Designing a nanobody against MbtH

The site on this MbtH protein, from Pseudomonadota, poses a mixed chemical problem. A strand edge offers backbone hydrogen bonds, while the neighbouring helices intersperse hydrophobic side chains with acidic and basic ones. A binder has to cover the greasy patches without leaving buried polar groups short of partners.

The target sequence is: MAGDYKVTVEELPNGKWACFLHLPGKDQPFDLGKQFKSEDRAELWLNVSEATTAIDMVLAKHRAELAK

The starting nanobody is: QLQLVESGGGLVQPGGSLRLSCEASGFSLRDYAVYWYRQAPGKQRELVAFIVSDGTTDYADSVKGRFTISRDNAKNTVYLQMNSLRPEDTAIYYCAKRQLINFWLSMYWGKGTPVTVSS

A model of the two together, with the target as the first chain:
């Protein structure tokens, strides 16, 4: 079945915030490639199509997850 | 209201061709990957092909060289050209995109279009 995946917003050591895609069987989540000054800015970004594009790019590198 | 509508399915003989369309309404497909999946009776839904917003494409091994996915952003439509069709390509074909709701990434599915390859 096509799987549902979790996205998280996490504070980085530099004090900025980033968004991560979690795939089954991977120990580390994948950084979606943008950093934000605050948690709420990161969360707002997840609601725009740019974030969907970033997610799609990560998934394209992981064909087995797309097959599910 | 957001919709993905597949069309172009039908009955075709082995060796024949069909072109499927996936048209979006209520939103622009420009920034989304679009996926084609298929489901044969009694089987799990399986990935056929996808096209990402940057033009990157890929295909399941079973259809490589026979199927071609393409995008027309002006028509808000993605196509699947299916050539050299075989009886094992018989399935309902679905287009889909990903959606993110409350930190969960899930699939948004079209209604499906049936394809039958039979003598």
């Amino acid at each position: 079945m096509a799987g549902d995946y979790k996205v998280t917003v996490e504070e980085l050591p530099n004090g900025k915030w980033a968004c991560f895609l979690h795939l089954p069987g991977k120990d580390q989540p994948f950084d979606l490639g943008k950093q934000f000054k605050s948690e709420d800015r990161a969360e707002l970004w997840l609601n725009v199509s740019e974030a969907t594009t970033a997610i799609d790019m990560v998934l394209a590198k992981h064909r087995a997850e797309l097959a599910k | 209201q957001l919709q993905l509508v597949e069309s172009g399915g039908g009955l075709v003989q082995p060796g024949g061709s069909l072109r499927l369309s996936c048209e979006a309404s209520g939103f622009s497909l420009r920034d989304y990957a679009v996926y084609w999946y298929r489901q044969a009776p009694g089987k799990q839904r399986e990935l056929v092909a996808f096209i990402v917003s940057d033009g990157t494409t890929d295909y399941a091994d079973s259809v490589k060289g026979r199927f071609t996915i393409s995008r027309d952003n002006a028509k808000n439509t993605v196509y699947l050209q299916m050539n050299s069709l075989r009886p094992e390509d018989t399935a309902i074909y679905y287009c889909a995109k990903r959606q993110l709701i409350n930190f969960w990434l899930s699939m948004y599915w079209g209604k499906g279009t049936p394809v039958t390859v039979s003598s």

All structures and outcomes here are computed predictions, and none has been tested in the laboratory. Residues are numbered sequentially along each chain, not by an antibody scheme, and belong to the binder unless labelled as the target's. Each mutant is built on and compared with the template, the best design so far.

In the starting model, the CDR1 and CDR2 loops lie against the target's helical surface. In CDR3, F103 and L105 form backbone hydrogen bonds with target strand residues V7 and Y5.

1. Q: Consider S53→W/W104→Y. Does it raise, lower, or preserve predicted binding? A: Lowers it sharply. In the template, CDR2 residue S53 only grazes target T53, while W104 in CDR3 lies across target D4, Y5 and K6. The mutant cannot be placed reliably on the target. A smaller ring at 104 may cover the strand less well, or the added bulk at 53 may not fit.

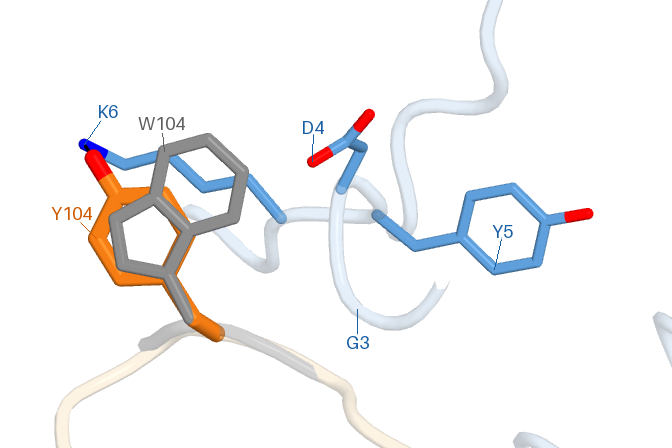
W104→Y beside target D4, Y5 and K6, with the old side chain gray, the new one orange and target residues blue. Throughout, dashed lines are the polar contacts of just the one model drawn; the description keeps to bonds found in a majority of the models.

2. Q: Quick check on D31→P/Y35→R/S53→T: predicted gain, loss, or wash? A: A large loss, with no dependable binding pose. In the template's CDR1, D31 hydrogen-bonds to target S49 and T53, and Y35 to target D56. Proline constrains the backbone and arginine replaces a ring with a flexible charge, so either could unsettle this network. The milder change at 53 cannot be judged separately.

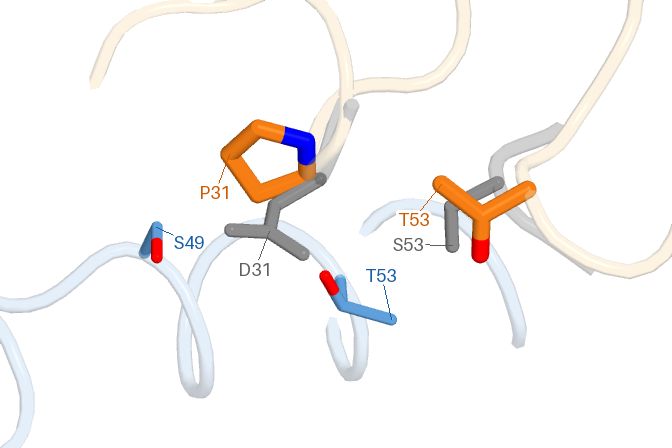
D31→P/S53→T laid onto the template's pose, near target S49 and T53.

3. Q: How would you characterise the effect of V52→L/S53→V? A: Favourable: predicted binding improves. CDR2 position 52 shifts its contact from target M57 to A60, and V53 rests against target T53, which serine hardly reaches. Better hydrophobic contact with the helix may outweigh the loss of D31's hydrogen bond to target S49. This mutant becomes the template.

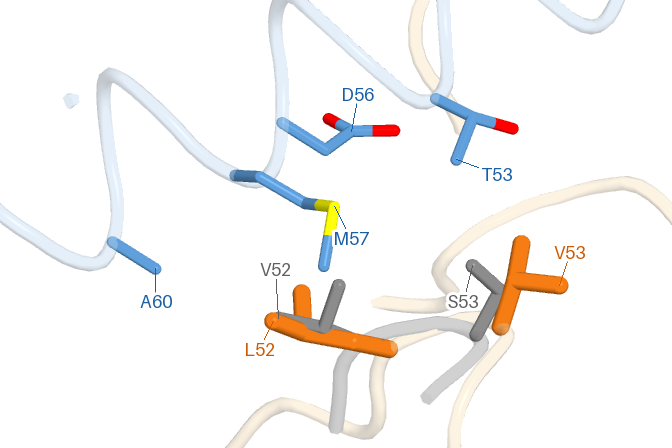
V52→L/S53→V with target T53, M57 and A60.

4. Q: What's the predicted binding outcome of Y35→R/L105→Y? A: A large reduction, and no trustworthy pose emerges. The template's Y35 hydrogen-bonds to target D56, and L105 nestles against target Y5 and I55. Arginine might seem a natural partner for aspartate, yet both mutants carrying it fare badly. The bulkier ring at 105 could also be responsible.

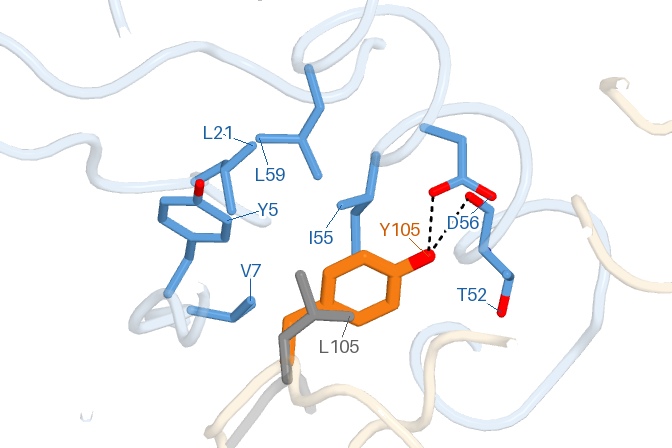
L105→Y among target Y5, V7, I55 and L59.

5. Q: Consider D58→E/R98→Y. Does modelled binding rise, fall, or hold? A: It falls steeply. In CDR2, E58 touches target A64 in place of D58's salt bridge to target R63. In CDR3, Y98 contacts target Y5, L59 and R63 but gives up arginine's salt bridge to target D56. Y35 also loses hold of that aspartate. The new contacts apparently do not repay these losses.

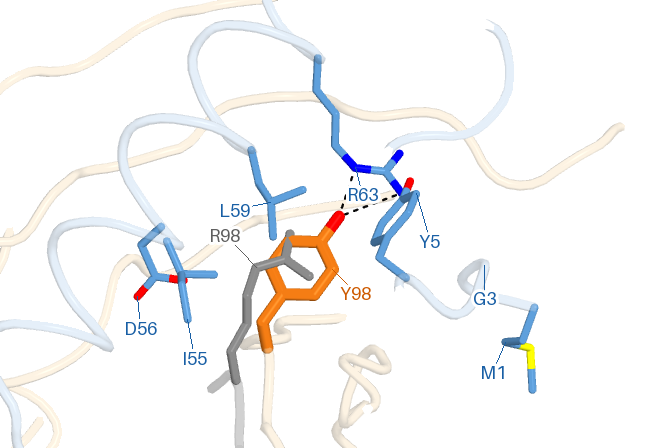
R98→Y with target Y5, D56, L59 and R63.

6. Q: Quick check on V53→S/R98→Y: gain, loss, or wash in the prediction? A: A heavy loss. S53 keeps only a glancing contact with target T53, and Y98 again lies against target Y5 and L59 without a salt bridge. Tyrosine at 98 is the shared suspect in this mutant and the previous one, although neither tests it alone.

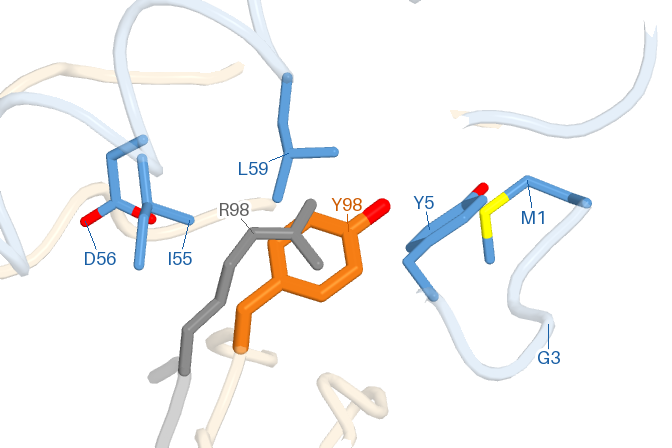
R98→Y with target Y5, I55, D56 and L59.

7. Q: How does R98→D/Q99→E affect predicted binding? A: Very favourably: it improves greatly. Reversing the charge at 98 switches its salt bridge from target D56 to target R63, while E99 in CDR3, like the glutamine it replaces, makes no lasting contact. Y35 now hydrogen-bonds to the backbone of target A60, so its bond to target D56 appears dispensable. The new charge pair may outweigh repulsion between D98 and target D56, though E99 could contribute indirectly. Both substitutions enter the template.

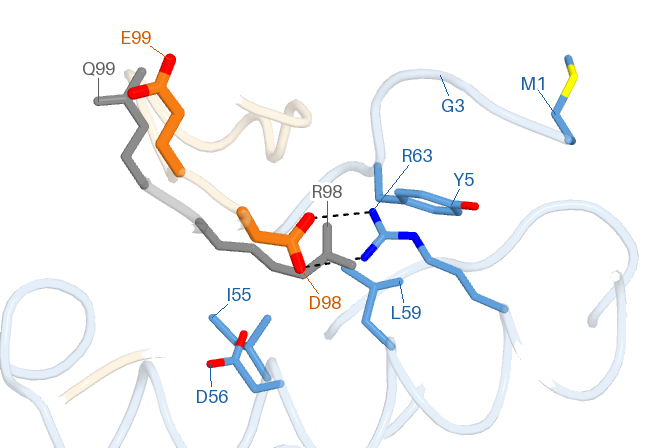
R98→D/Q99→E with target D56, L59 and R63.

8. Q: What's the computed binding outcome of S106→N/M107→Q? A: A large reduction. In CDR3, S106 hydrogen-bonds to target D4 and M107 leans on target R63. N106 merely brushes target A2 and G3, and Q107 scarcely meets the arginine. A polar amide may suit the hydrocarbon stem of arginine less well than methionine does, but the two substitutions are not separated.

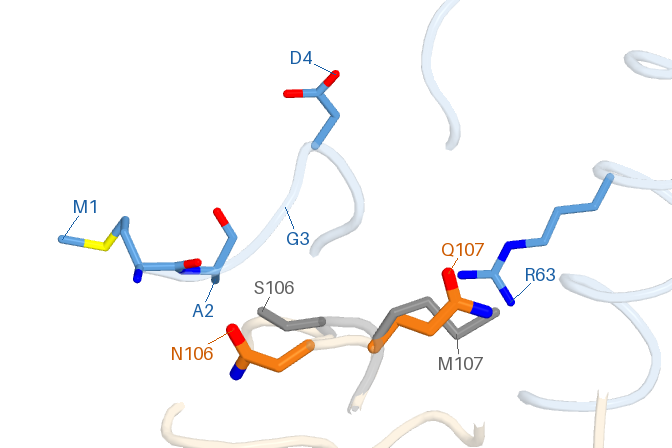
S106→N/M107→Q with target A2, G3, D4 and R63.

9. Q: Consider L52→T/W104→R. Does it raise, lower, or preserve predicted binding? A: Lowers it greatly. T52 keeps the contact that L52 makes with target M57 in this template. R104 gains a salt bridge to target D4, but loses tryptophan's contact with target Y5 and brings positive charge near target K6. A broad, neutral ring plausibly suits this stretch of mixed charges better.

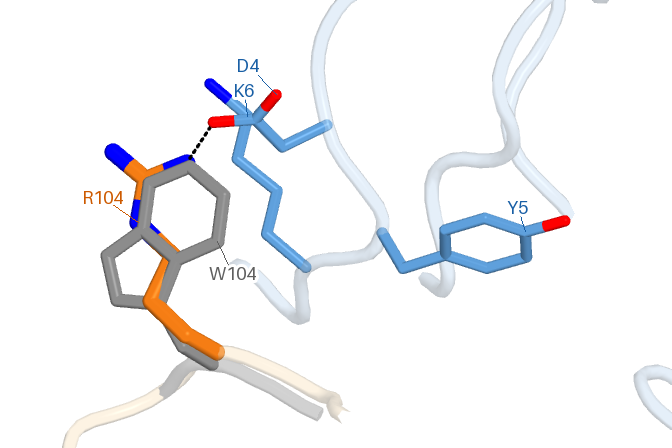
W104→R with target D4, Y5 and K6.

10. Q: Quick check on L52→F/S106→G: predicted gain, loss, or wash? A: A large loss, leaving the binder without a reliable placement. Phenylalanine may be too bulky where leucine meets target M57. Glycine removes the hydroxyl from a residue that hydrogen-bonds to target D4, and it may loosen CDR3. Without a pose, both explanations remain conjecture.

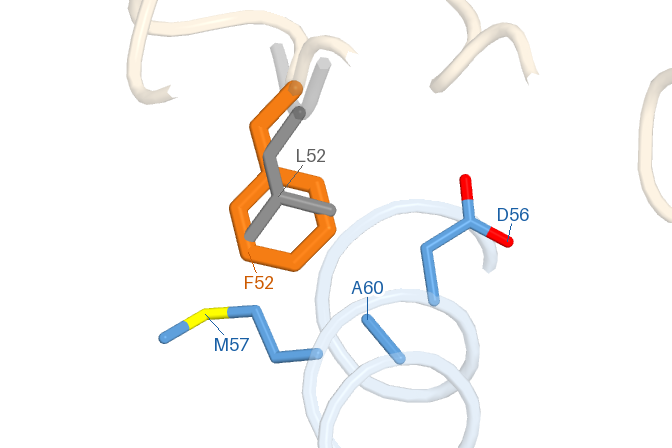
L52→F with target D56, M57 and A60.

11. Q: How would you characterise N102→D/M107→L? A: Neutral: predicted binding is essentially unaltered. CDR3 position 102 only skims target K6, even as an aspartate, and leucine takes over methionine's contact with target R63. S106 loses its hydrogen bond to target D4 at no evident cost, which suggests that this bond is not essential. The template stays as it is.

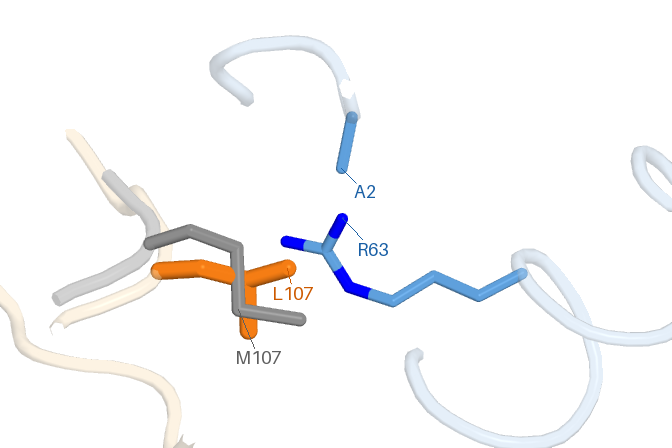
M107→L with target A2 and R63.

12. Q: What's the predicted binding outcome of L100→M/L105→K? A: No meaningful shift. M100 in CDR3 keeps the contact with target V7 and adds target L46. K105 retains the backbone bond to target Y5, while its packing moves from target Y5, V7 and I55 to target I55 and L59. Lysine's long hydrocarbon stem may partly stand in for leucine. Neither substitution is carried forward.

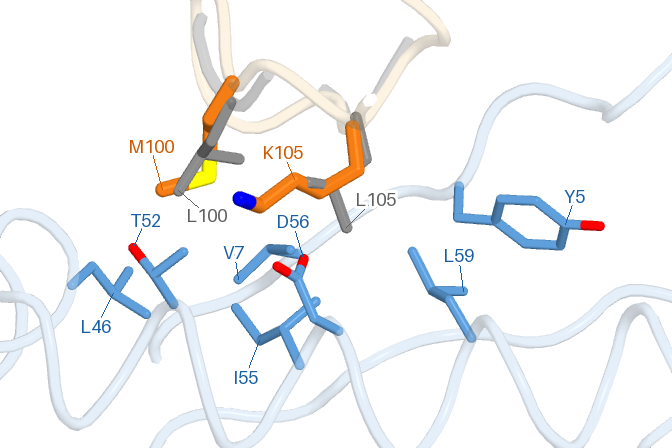
L100→M/L105→K with target Y5, V7, L46, I55 and L59.

13. Q: Consider L52→T/W104→V/L105→Y. Does modelled binding rise, fall, or hold? A: It falls sharply. T52 loses touch with target M57, and V104 reaches only target D4, leaving target Y5 and K6. Y105 preserves the backbone bond and sits against target V7, I55 and L59. Reduced cover of the strand is a plausible cause, in keeping with the other mutants that replace W104.

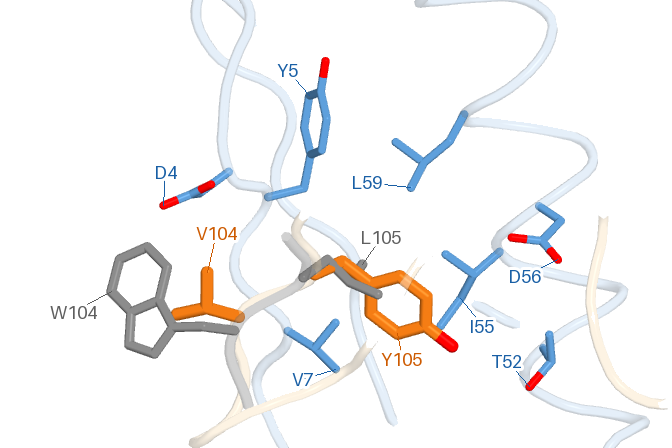
W104→V/L105→Y with target D4, Y5, V7, I55 and L59.

14. Q: Quick check on L52→N/V53→S/M107→L: predicted gain, loss, or wash? A: A gain. N52 still meets target M57, position 53 remains peripheral, and L107 still rests on target R63. Elsewhere, D31 regains its hydrogen bond to target S49 and F50 reaches target K61, while Y35 loses hydrogen bonds to target A60 and R63. These exchanges offer no clear explanation. All three substitutions pass into the template.

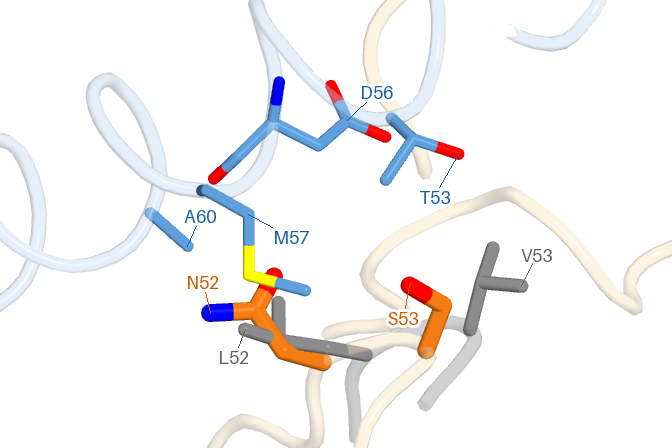
L52→N/V53→S with target T53, D56, M57 and A60.

15. Q: How does F103→M/L107→Y affect predicted binding? A: Unfavourably: it suffers badly, and no credible complex forms. The template's F103 sets its ring against target E43 and L46 while its backbone pairs with target V7. Flexible methionine may brace that arrangement less well, or tyrosine may fit poorly where leucine meets target R63.

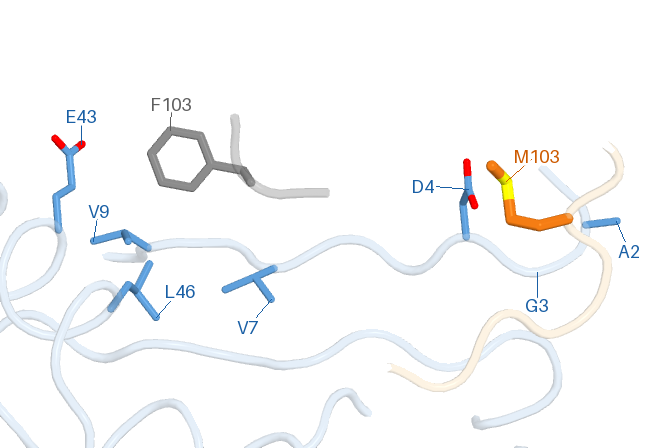
F103→M laid onto the template's pose, near target V7, E43 and L46.

16. Q: What's the computed binding outcome of N52→D/D58→P? A: A large reduction. In the template, N52 touches target M57 and D58 forms a salt bridge with target K68. Neither replacement keeps a steady contact, and F50 slips off target K61. A charge beside methionine, the missing salt bridge or proline's rigid backbone could each weaken CDR2's hold on the helix.

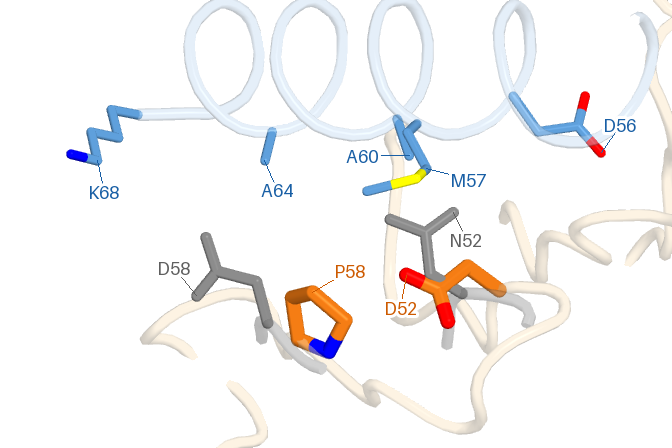
N52→D/D58→P with target M57, A60, A64 and K68.

17. Q: Consider A33→N/D54→I. Does it raise, lower, or preserve predicted binding? A: Lowers it severely, with no dependable pose. A33 in CDR1 lies against target D56 and hydrogen-bonds to it through the backbone, so a larger side chain may not fit. D54 in CDR2 touches target M57. Isoleucine looks a reasonable partner for methionine, but any benefit is invisible in this pair.

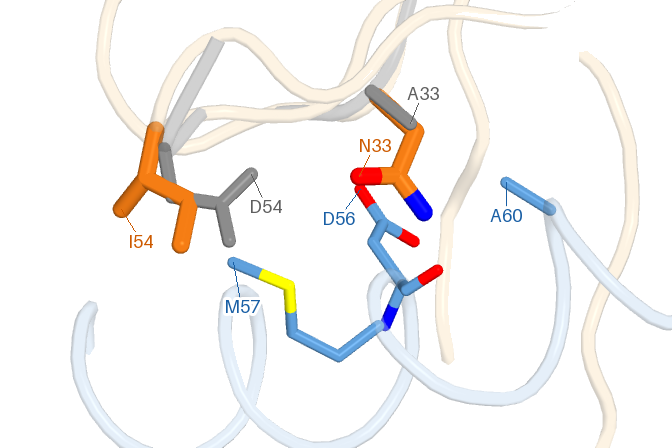
A33→N/D54→I laid onto the template's pose, near target D56, M57 and A60.

18. Q: Quick check on D54→Y/L100→W/S106→N: predicted gain, loss, or wash? A: A large loss, and the binder's position becomes uncertain. In the template, D54 meets target M57, L100 meets target V7, and S106 skirts target G3, D4 and R63. Every replacement is larger, so crowding is plausible, though it cannot be assigned to one position.

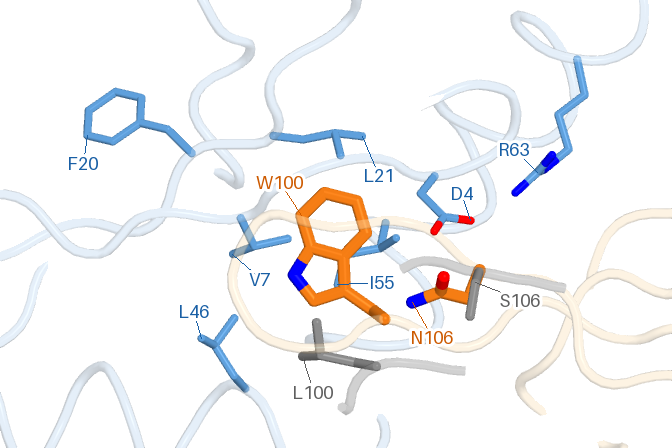
L100→W/S106→N laid onto the template's pose, near target D4, V7, L46 and R63.

The best design overall is mutant 14, which is predicted to bind far better than the start and has a confidently modelled interface. Its net substitutions are V52→N/R98→D/Q99→E/M107→L, with position 53 back at serine.

Its sequence is: QLQLVESGGGLVQPGGSLRLSCEASGFSLRDYAVYWYRQAPGKQRELVAFINSDGTTDYADSVKGRFTISRDNAKNTVYLQMNSLRPEDTAIYYCAKDELINFWLSLYWGKGTPVTVSS

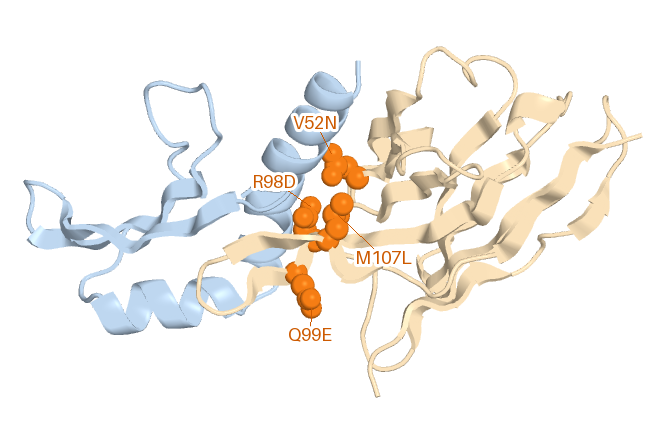
The final complex, with the target pale blue, the binder pale orange and side chains that differ from the start as orange spheres.

What does this target want from a binder? Every mutant combines substitutions, so preferences at single positions are inferences. Along the strand, the predictions favour a CDR3 whose backbone at 103 and 105 pairs with target V7 and Y5. They favour aromatic F103 against target E43 and L46, broad W104 across target D4 to K6, and flexible, non-aromatic side chains such as leucine at 100 and 105.

Along the helix, they favour an acidic pair at 98 and 99, with D98 bridging to target R63 and leucine or methionine at 107 resting on the same arginine. D31 hydrogen-bonds to target S49, small A33 sits at target D56, Y35 and F50 cover target A60, and D58 pairs with target K68. Uncharged leucine or asparagine serves at 52, beside target M57.

The predictions argue against combinations that replace W104 or S106, put aromatic rings at 52, 98, 100, 105 or 107, enlarge A33, put arginine at 35, or introduce proline at 31 or 58.